Interviewer: A phenylalanine stands out in this site, the aromatic residue at the end of a helical stretch. It belongs to our target, a MADF domain-containing protein from Cucujiformia.

The target sequence, possibly just one domain: MEWNDEQVLVLIDLFRERRHLWDSSDPNYKLKNKRHDSLMEIAVSFGIERLEIERKWKNLTSHFWREKKKENETKTTGSGADEPYTSKWFAYQPMMFLGDKNEPRNTQDSGQRKQEVSL

The starting binder, a nanobody, numbered sequentially rather than by an antibody scheme: QVQLVESGGGLVQAGGSLRLSCAASGNIYEILMWGWYRQTPGSQRELVATIVIRRGYSAGNTNYVDSVKGRFTISGDNAKNTVYLQMSSLKPEDTAVYYCNLIAKNSETGRTLAYWGQGTQVTVSS

Predicted starting complex, target first:
Amino acid sequence: MEWNDEQVLVLIDLFRERRHLWDSSDPNYKLKNKRHDSLMEIAVSFGIERLEIERKWKNLTSHFWREKKKENETKTTGSGADEPYTSKWFAYQPMMFLGDKNEPRNTQDSGQRKQEVSL
Amino acid sequence: QVQLVESGGGLVQAGGSLRLSCAASGNIYEILMWGWYRQTPGSQRELVATIVIRRGYSAGNTNYVDSVKGRFTISGDNAKNTVYLQMSSLKPEDTAVYYCNLIAKNSETGRTLAYWGQGTQVTVSS
């Protein structure tokens, strides 16, 4: 499937609503059957395979964290007060729920060395 | 429960026009996106057109596959929970089963899900 921006935004909404797919503090985060069923629901929504949905989401999240890292570096390292990095990627703000947690969390819950300053 | 019913398909000569309609009924309260897809036997379902009713951060509200641009128009009537596909300058290669698709929030479960119609046949004779 070729994705346009509008379809990607809808995909992001479907994932946001299914907290156990992205929030490591959700009780259902590690439950393989619940994850599989939710990914199947999303795949059916677009008439494509579950693995294609998984691949698309992995690519989106990788891109989001790269943009988030760039933004954080300009805020914490003093890159110049008049030109902080602001992402131009259309999905950056829609995916911000990945970076805006209700709970203070370290990056070790994700199994990655990420330096999130929004703790 | 949510049901989608397509109508307006049929047989038409090349160069002719058809208007497809799809009406949704049941427990929905927030529509995100309508789509029209088409499928020929032995092929994968192809996206034809989409219309985003509630846009997030960017992009226009309609999109089309290149092969139908300038010939097909998707539109919606949110008050009637209905989407349309106006097809003009039809070609034999437009012959397919056309499916409507709806991504919306279900009012019983609160979940955002997709719904599909049963399809309507469009046949364009040369």

Designer: That is target Phe46, which meets the binder's Met33 and Ile103. All the structures and binding outcomes we discuss come from computation, not measurement. Each candidate carries one binder mutation and is compared with the template, the best design so far.

Interviewer: In CDR3, p.Ile103Trp: keep or toss?

Designer: Toss; predicted binding worsens. Ile103 rests against target Val10 and Phe46, and with tryptophan the complex cannot be placed reliably. The indole is probably too big for that hydrophobic spot.

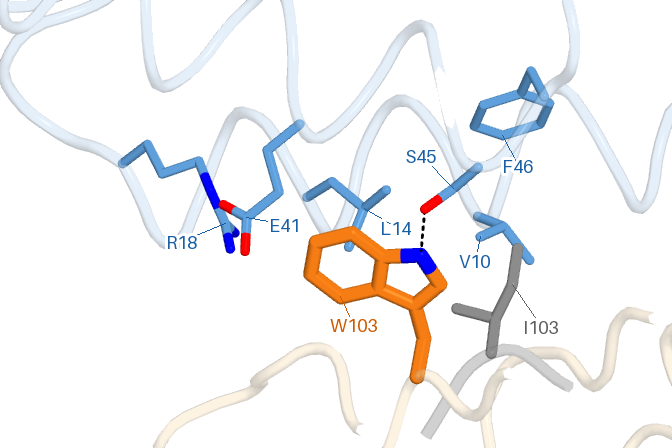
The p.Ile103Trp mutation near target Val10 and Phe46, with the old side chain gray, the new one orange and target residues blue. Each close-up shows one of several predicted models, with close polar atoms joined by dashes; a bond that most other predictions lack is treated as absent in the text.

Interviewer: Is p.Thr112Trp, also in CDR3, likely to gain or lose affinity?

Designer: Likely to lose a great deal. Thr112 touches target Leu14, hydrogen-bonds to Glu17, and makes backbone hydrogen bonds with Glu17 and Arg18. Tryptophan gives no trustworthy pose, perhaps because its bulk keeps the loop from approaching.

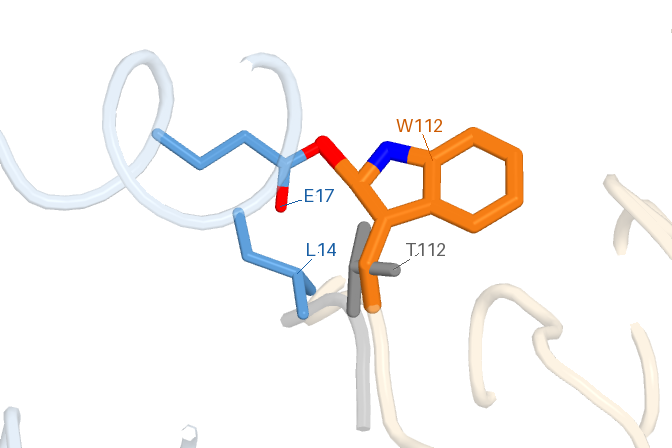
The p.Thr112Trp mutation beside target Leu14 and Glu17.

Interviewer: Is p.Gly110Tyr, in the same loop, worth it?

Designer: Probably, yes. A gain in binding is predicted, and this becomes the template. Tyrosine only grazes target Glu17, as glycine does, so its own contacts don't explain the gain. Elsewhere, binder Arg54 picks up target Val10 and a salt bridge to Asp13, while binder Asn63 trades target Asn4 for a hydrogen bond to Glu2's backbone.

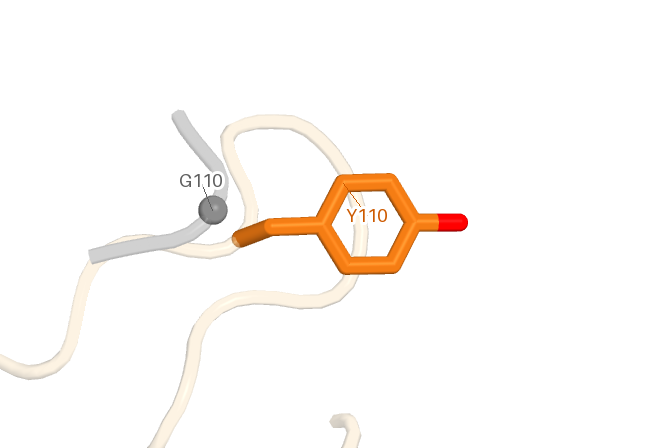
The p.Gly110Tyr mutation, with no target residue near enough to draw.

Interviewer: How would p.Lys105Arg in CDR3 change engagement?

Designer: It weakens modelled engagement. Lysine brushes target Glu17, whereas arginine, despite the same charge, finds no lasting partner. Binder Arg54 swings from target Val10 and Asp13 to Glu6, and binder Asn61 gains a hydrogen bond to target Asn4, apparently without making up the difference.

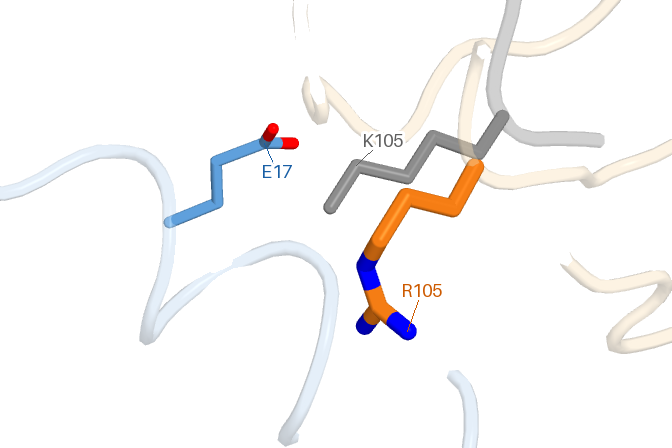
The p.Lys105Arg mutation near target Glu17.

Interviewer: Does p.Thr50Leu in CDR2 enhance affinity over the template?

Designer: No, predicted affinity is diminished. Threonine hydrogen-bonds to target Gln7; leucine merely leans on it, and binder Asn63 stops packing against that glutamine. The longer side chain may crowd its neighbor.

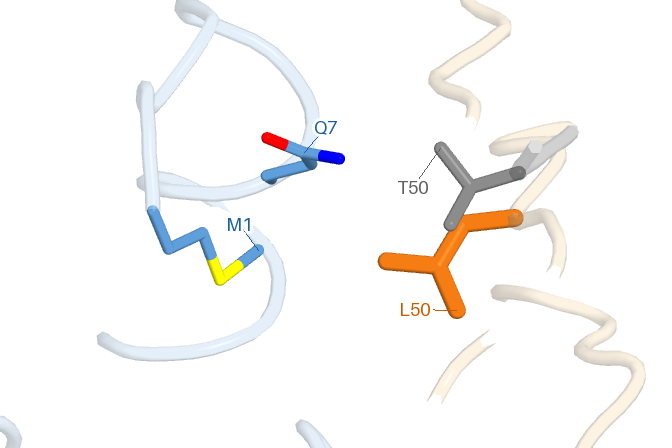
The p.Thr50Leu mutation beside target Met1 and Gln7.

Interviewer: Back in CDR3, keep or toss p.Arg111Lys?

Designer: Toss; predicted binding worsens sharply. Arg111 forms a salt bridge with target Glu41 while sitting close to the like-charged Arg18. Lysine preserves the charge, yet no dependable pose emerges on this template, so there are no new contacts to explain the drop.

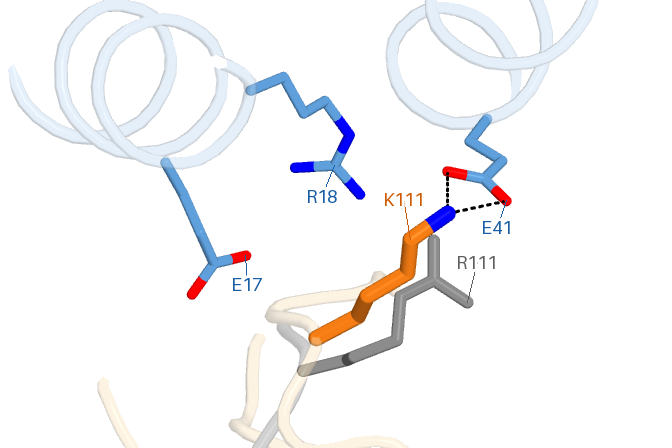
The p.Arg111Lys mutation among target Glu17, Arg18 and Glu41.

Interviewer: Should p.Leu113His, further along CDR3, gain or lose affinity?

Designer: It is expected to lose heavily. Leucine skims target Arg18, Glu41 and Ser45, while histidine holds no consistent contact. Binder Arg54 also loses target Val10, and binder Asn63 its packing against Gln7. A flat ring may fit poorly here.

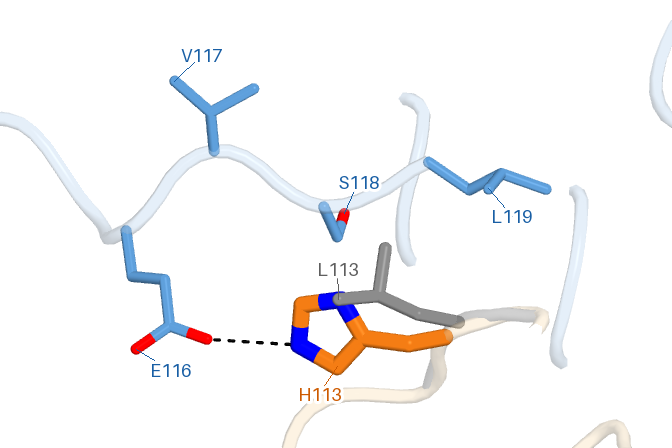
The p.Leu113His mutation, with the old binder laid onto the new pose and target Glu116, Val117, Ser118 and Leu119 drawn.

Interviewer: I'm thinking about p.Ala114Leu next door. Worth it?

Designer: Probably not; binding is predicted to fall. Alanine sits against target Ser45. Leucine reaches Leu14 and Glu41 instead, and the pose shifts, with the binder's framework Tyr37 moving from target Phe46 and Gly47 to Val44 and Ser45. The extra volume seems to push the binder out of place.

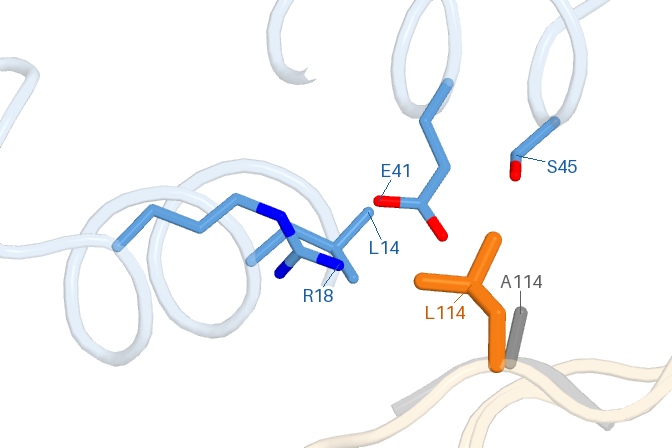
The p.Ala114Leu mutation near target Leu14, Arg18, Glu41 and Ser45, with the old binder laid onto the new pose.

Interviewer: What does p.Leu32Met in CDR1 do to engagement?

Designer: It weakens it in the prediction. Leucine covers target Val10, a good hydrophobic match, while methionine lies against the charged Asp13, plausibly a poorer one. The binder also loses Tyr37's contact with target Gly47, Arg54's with Val10, and Asn63's hydrogen bond to Glu2.

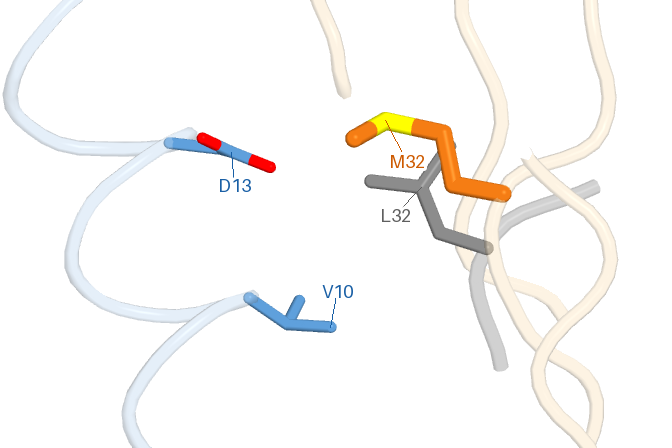
The p.Leu32Met mutation beside target Val10 and Asp13.

Interviewer: Does p.Leu113Phe show enhanced affinity?

Designer: No, computed affinity is greatly diminished. Of leucine's light contacts, phenylalanine retains only target Glu41. Binder Met33 gains target Val10, but Arg54 loses it, and binder Asn63 lets go of target Gln7. As with histidine, I suspect the ring's shape.

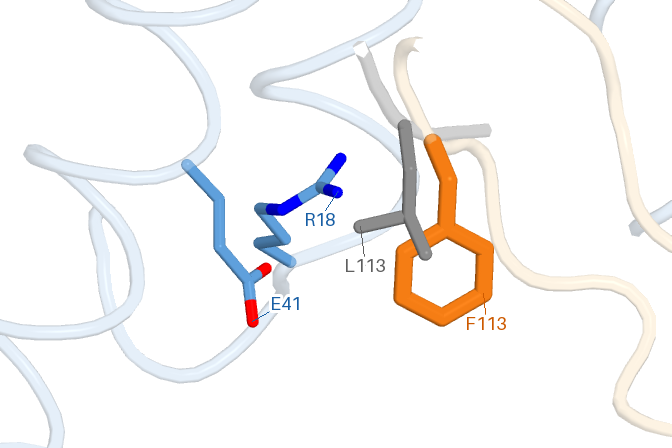
The p.Leu113Phe mutation near target Arg18 and Glu41.

Interviewer: Keep or toss p.Thr112Tyr?

Designer: Toss; modelled binding is far worse, with no reliable pose. Tyrosine has a hydroxyl, as threonine does, but holds it much farther from the backbone. Together with tryptophan, this suggests that the spot by target Leu14, Glu17 and Arg18 has no room for large aromatics.

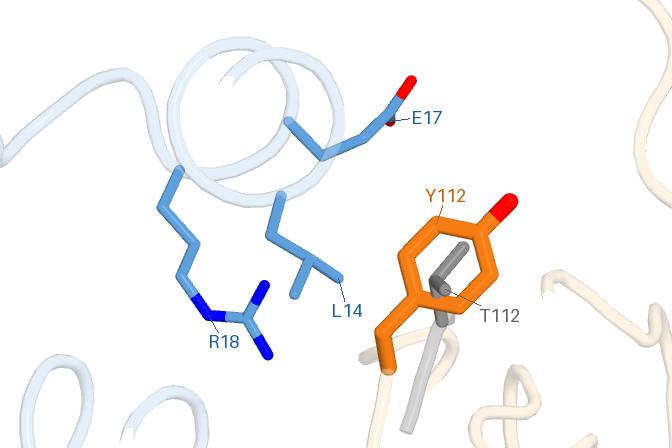
The p.Thr112Tyr mutation beside target Leu14, Glu17 and Arg18.

Interviewer: Would p.Val52Lys in CDR2 gain or lose affinity?

Designer: It is predicted to lose. Valine nestles against target Glu6, Gln7 and Val10. Lysine gives up Gln7 and forms a salt bridge with Glu6, and binder Met33 gains target Gln7 and Val10. But binder Arg54 also turns to Glu6, leaving Val10 and Asp13. The new charge pairing may not repay that rearrangement.

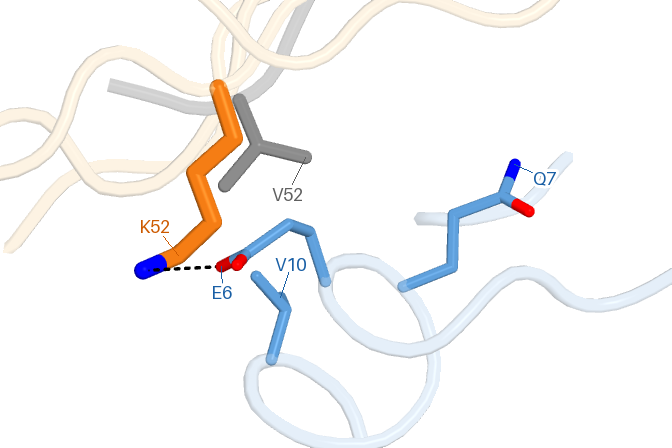
The p.Val52Lys mutation beside target Glu6, Gln7 and Val10.

Interviewer: Is p.Ala114Gly worth making?

Designer: Yes, a large gain is predicted, and it joins Tyr110 in the template. Alanine's side-chain contact with target Ser45 gives way to a backbone hydrogen bond, and binder Asn101 now bonds to Ser45's backbone. Some packing goes: binder Tyr37 with target Phe46, Arg54 with Val10, and Trp116 with Val44. Removing the methyl probably lets the main chain come closer, which also fits leucine's result.

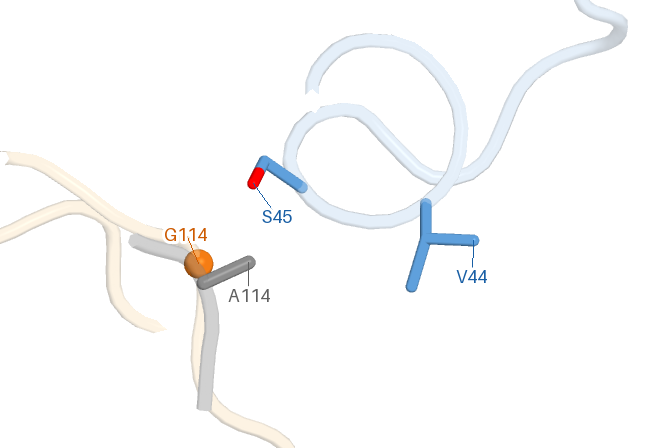
The p.Ala114Gly mutation beside target Val44 and Ser45.

Interviewer: How would p.Leu113Gln change engagement?

Designer: Predicted engagement is about unchanged, so leucine stays. In this template it rests on target Glu41. Glutamine only lightly touches Arg18, Glu41 and Ser45, and binder Arg54 loses its salt bridge to target Asp13. A flexible chain may fit where rings don't, although the rings were on the earlier template.

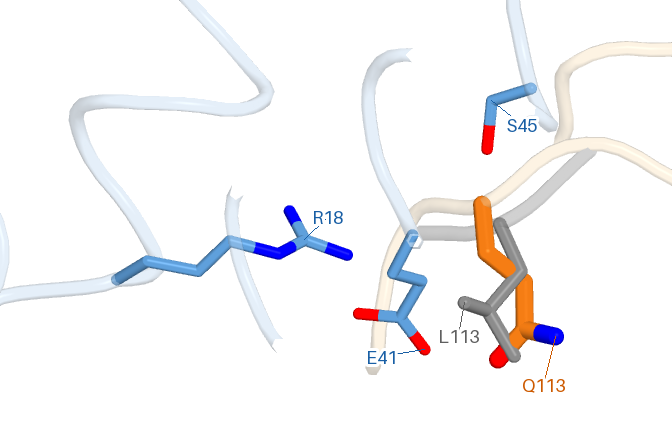
The p.Leu113Gln mutation near target Arg18, Glu41 and Ser45.

Interviewer: With Gly114 in place, does p.Arg111Lys enhance affinity?

Designer: No, predicted affinity is comparable, and arginine stays. Lysine keeps both the salt bridge to target Glu41 and the proximity to Arg18. The earlier drop therefore can't mean arginine is essential; Gly114 may make the loop more forgiving.

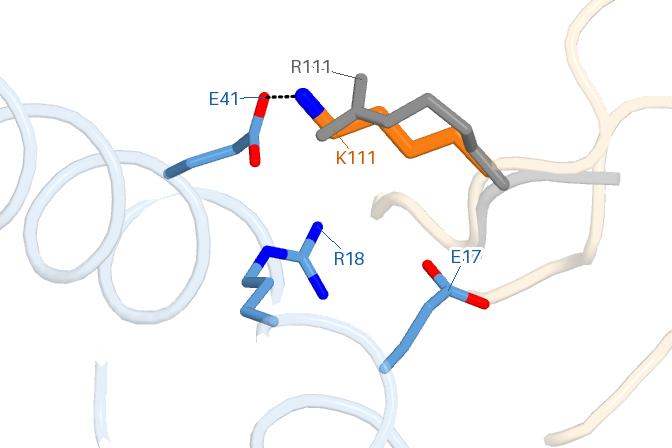
The p.Arg111Lys mutation on the Gly114 template, among target Glu17, Arg18 and Glu41.

Interviewer: And p.Thr50Val: keep or toss?

Designer: Keep; predicted binding improves. Valine replaces the hydrogen bond to target Gln7 with nonpolar contact. Binder Met33 gains target Val10, Asn61 hydrogen-bonds to Asn4, and Asn63 meets Met1, while binder Val52 loses target Val10 and Ile103 loses Ser45. Leucine also gives up that hydrogen bond, so valine's threonine-like size may be the difference, though their templates differ too.

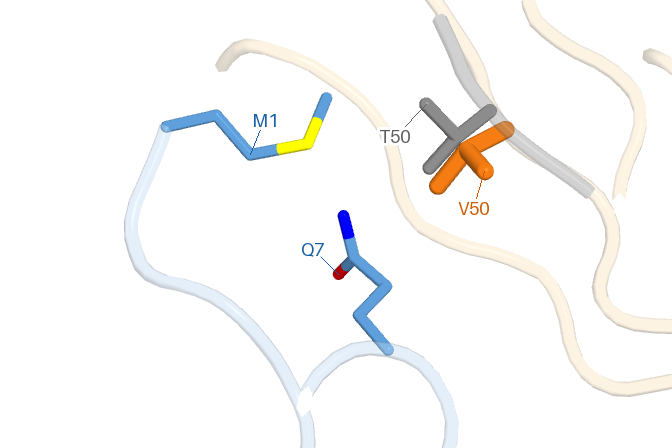
The p.Thr50Val mutation beside target Met1 and Gln7.

Interviewer: Which design is best overall?

Designer: The one combining p.Thr50Val, p.Gly110Tyr and p.Ala114Gly. It is predicted to bind far better than the start, with a confidently modelled interface.

Its sequence: QVQLVESGGGLVQAGGSLRLSCAASGNIYEILMWGWYRQTPGSQRELVAVIVIRRGYSAGNTNYVDSVKGRFTISGDNAKNTVYLQMSSLKPEDTAVYYCNLIAKNSETYRTLGYWGQGTQVTVSS

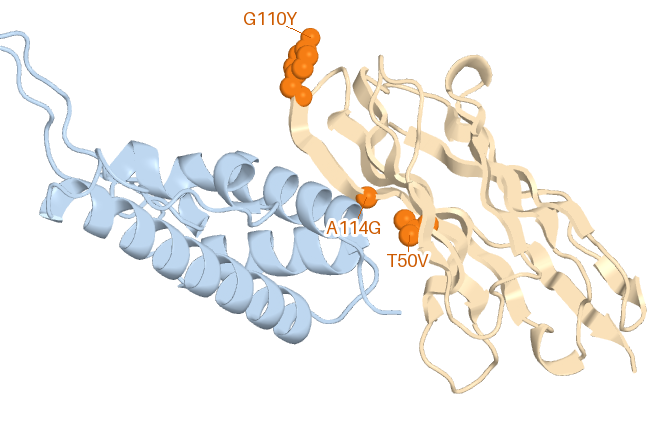
The whole final complex, with the target pale blue, the binder pale orange and the side chains that differ from the start as orange spheres.

Interviewer: So what does this target want from a binder?

Designer: The predictions favor moderately sized hydrophobic side chains, binder Leu32, Met33 and Ile103, over target Val10 and Phe46, and compact valines at binder positions 50 and 52 against target Gln7. In CDR3 they favor a positive charge at 111 for target Glu41, a small threonine at 112 for Leu14, Glu17 and Arg18, leucine or glutamine at 113, and glycine at 114, whose backbone bonds to Ser45. Tyr110 is favored for reasons that remain unclear.

Around that core, binder Arg54 pairs with target Asp13, and Asn61 and Asn63 hold the target's N-terminal stretch. Binder Tyr37, Asn101 and Trp116 hydrogen-bond to the target backbone from Val44 to Phe46, and binder Gln44 to target Glu49.

The predictions argue against tryptophan at binder position 103, rings at 112 or 113, longer side chains at 32, 50 or 114, arginine at 105, and lysine at 52, even when it brings a salt bridge.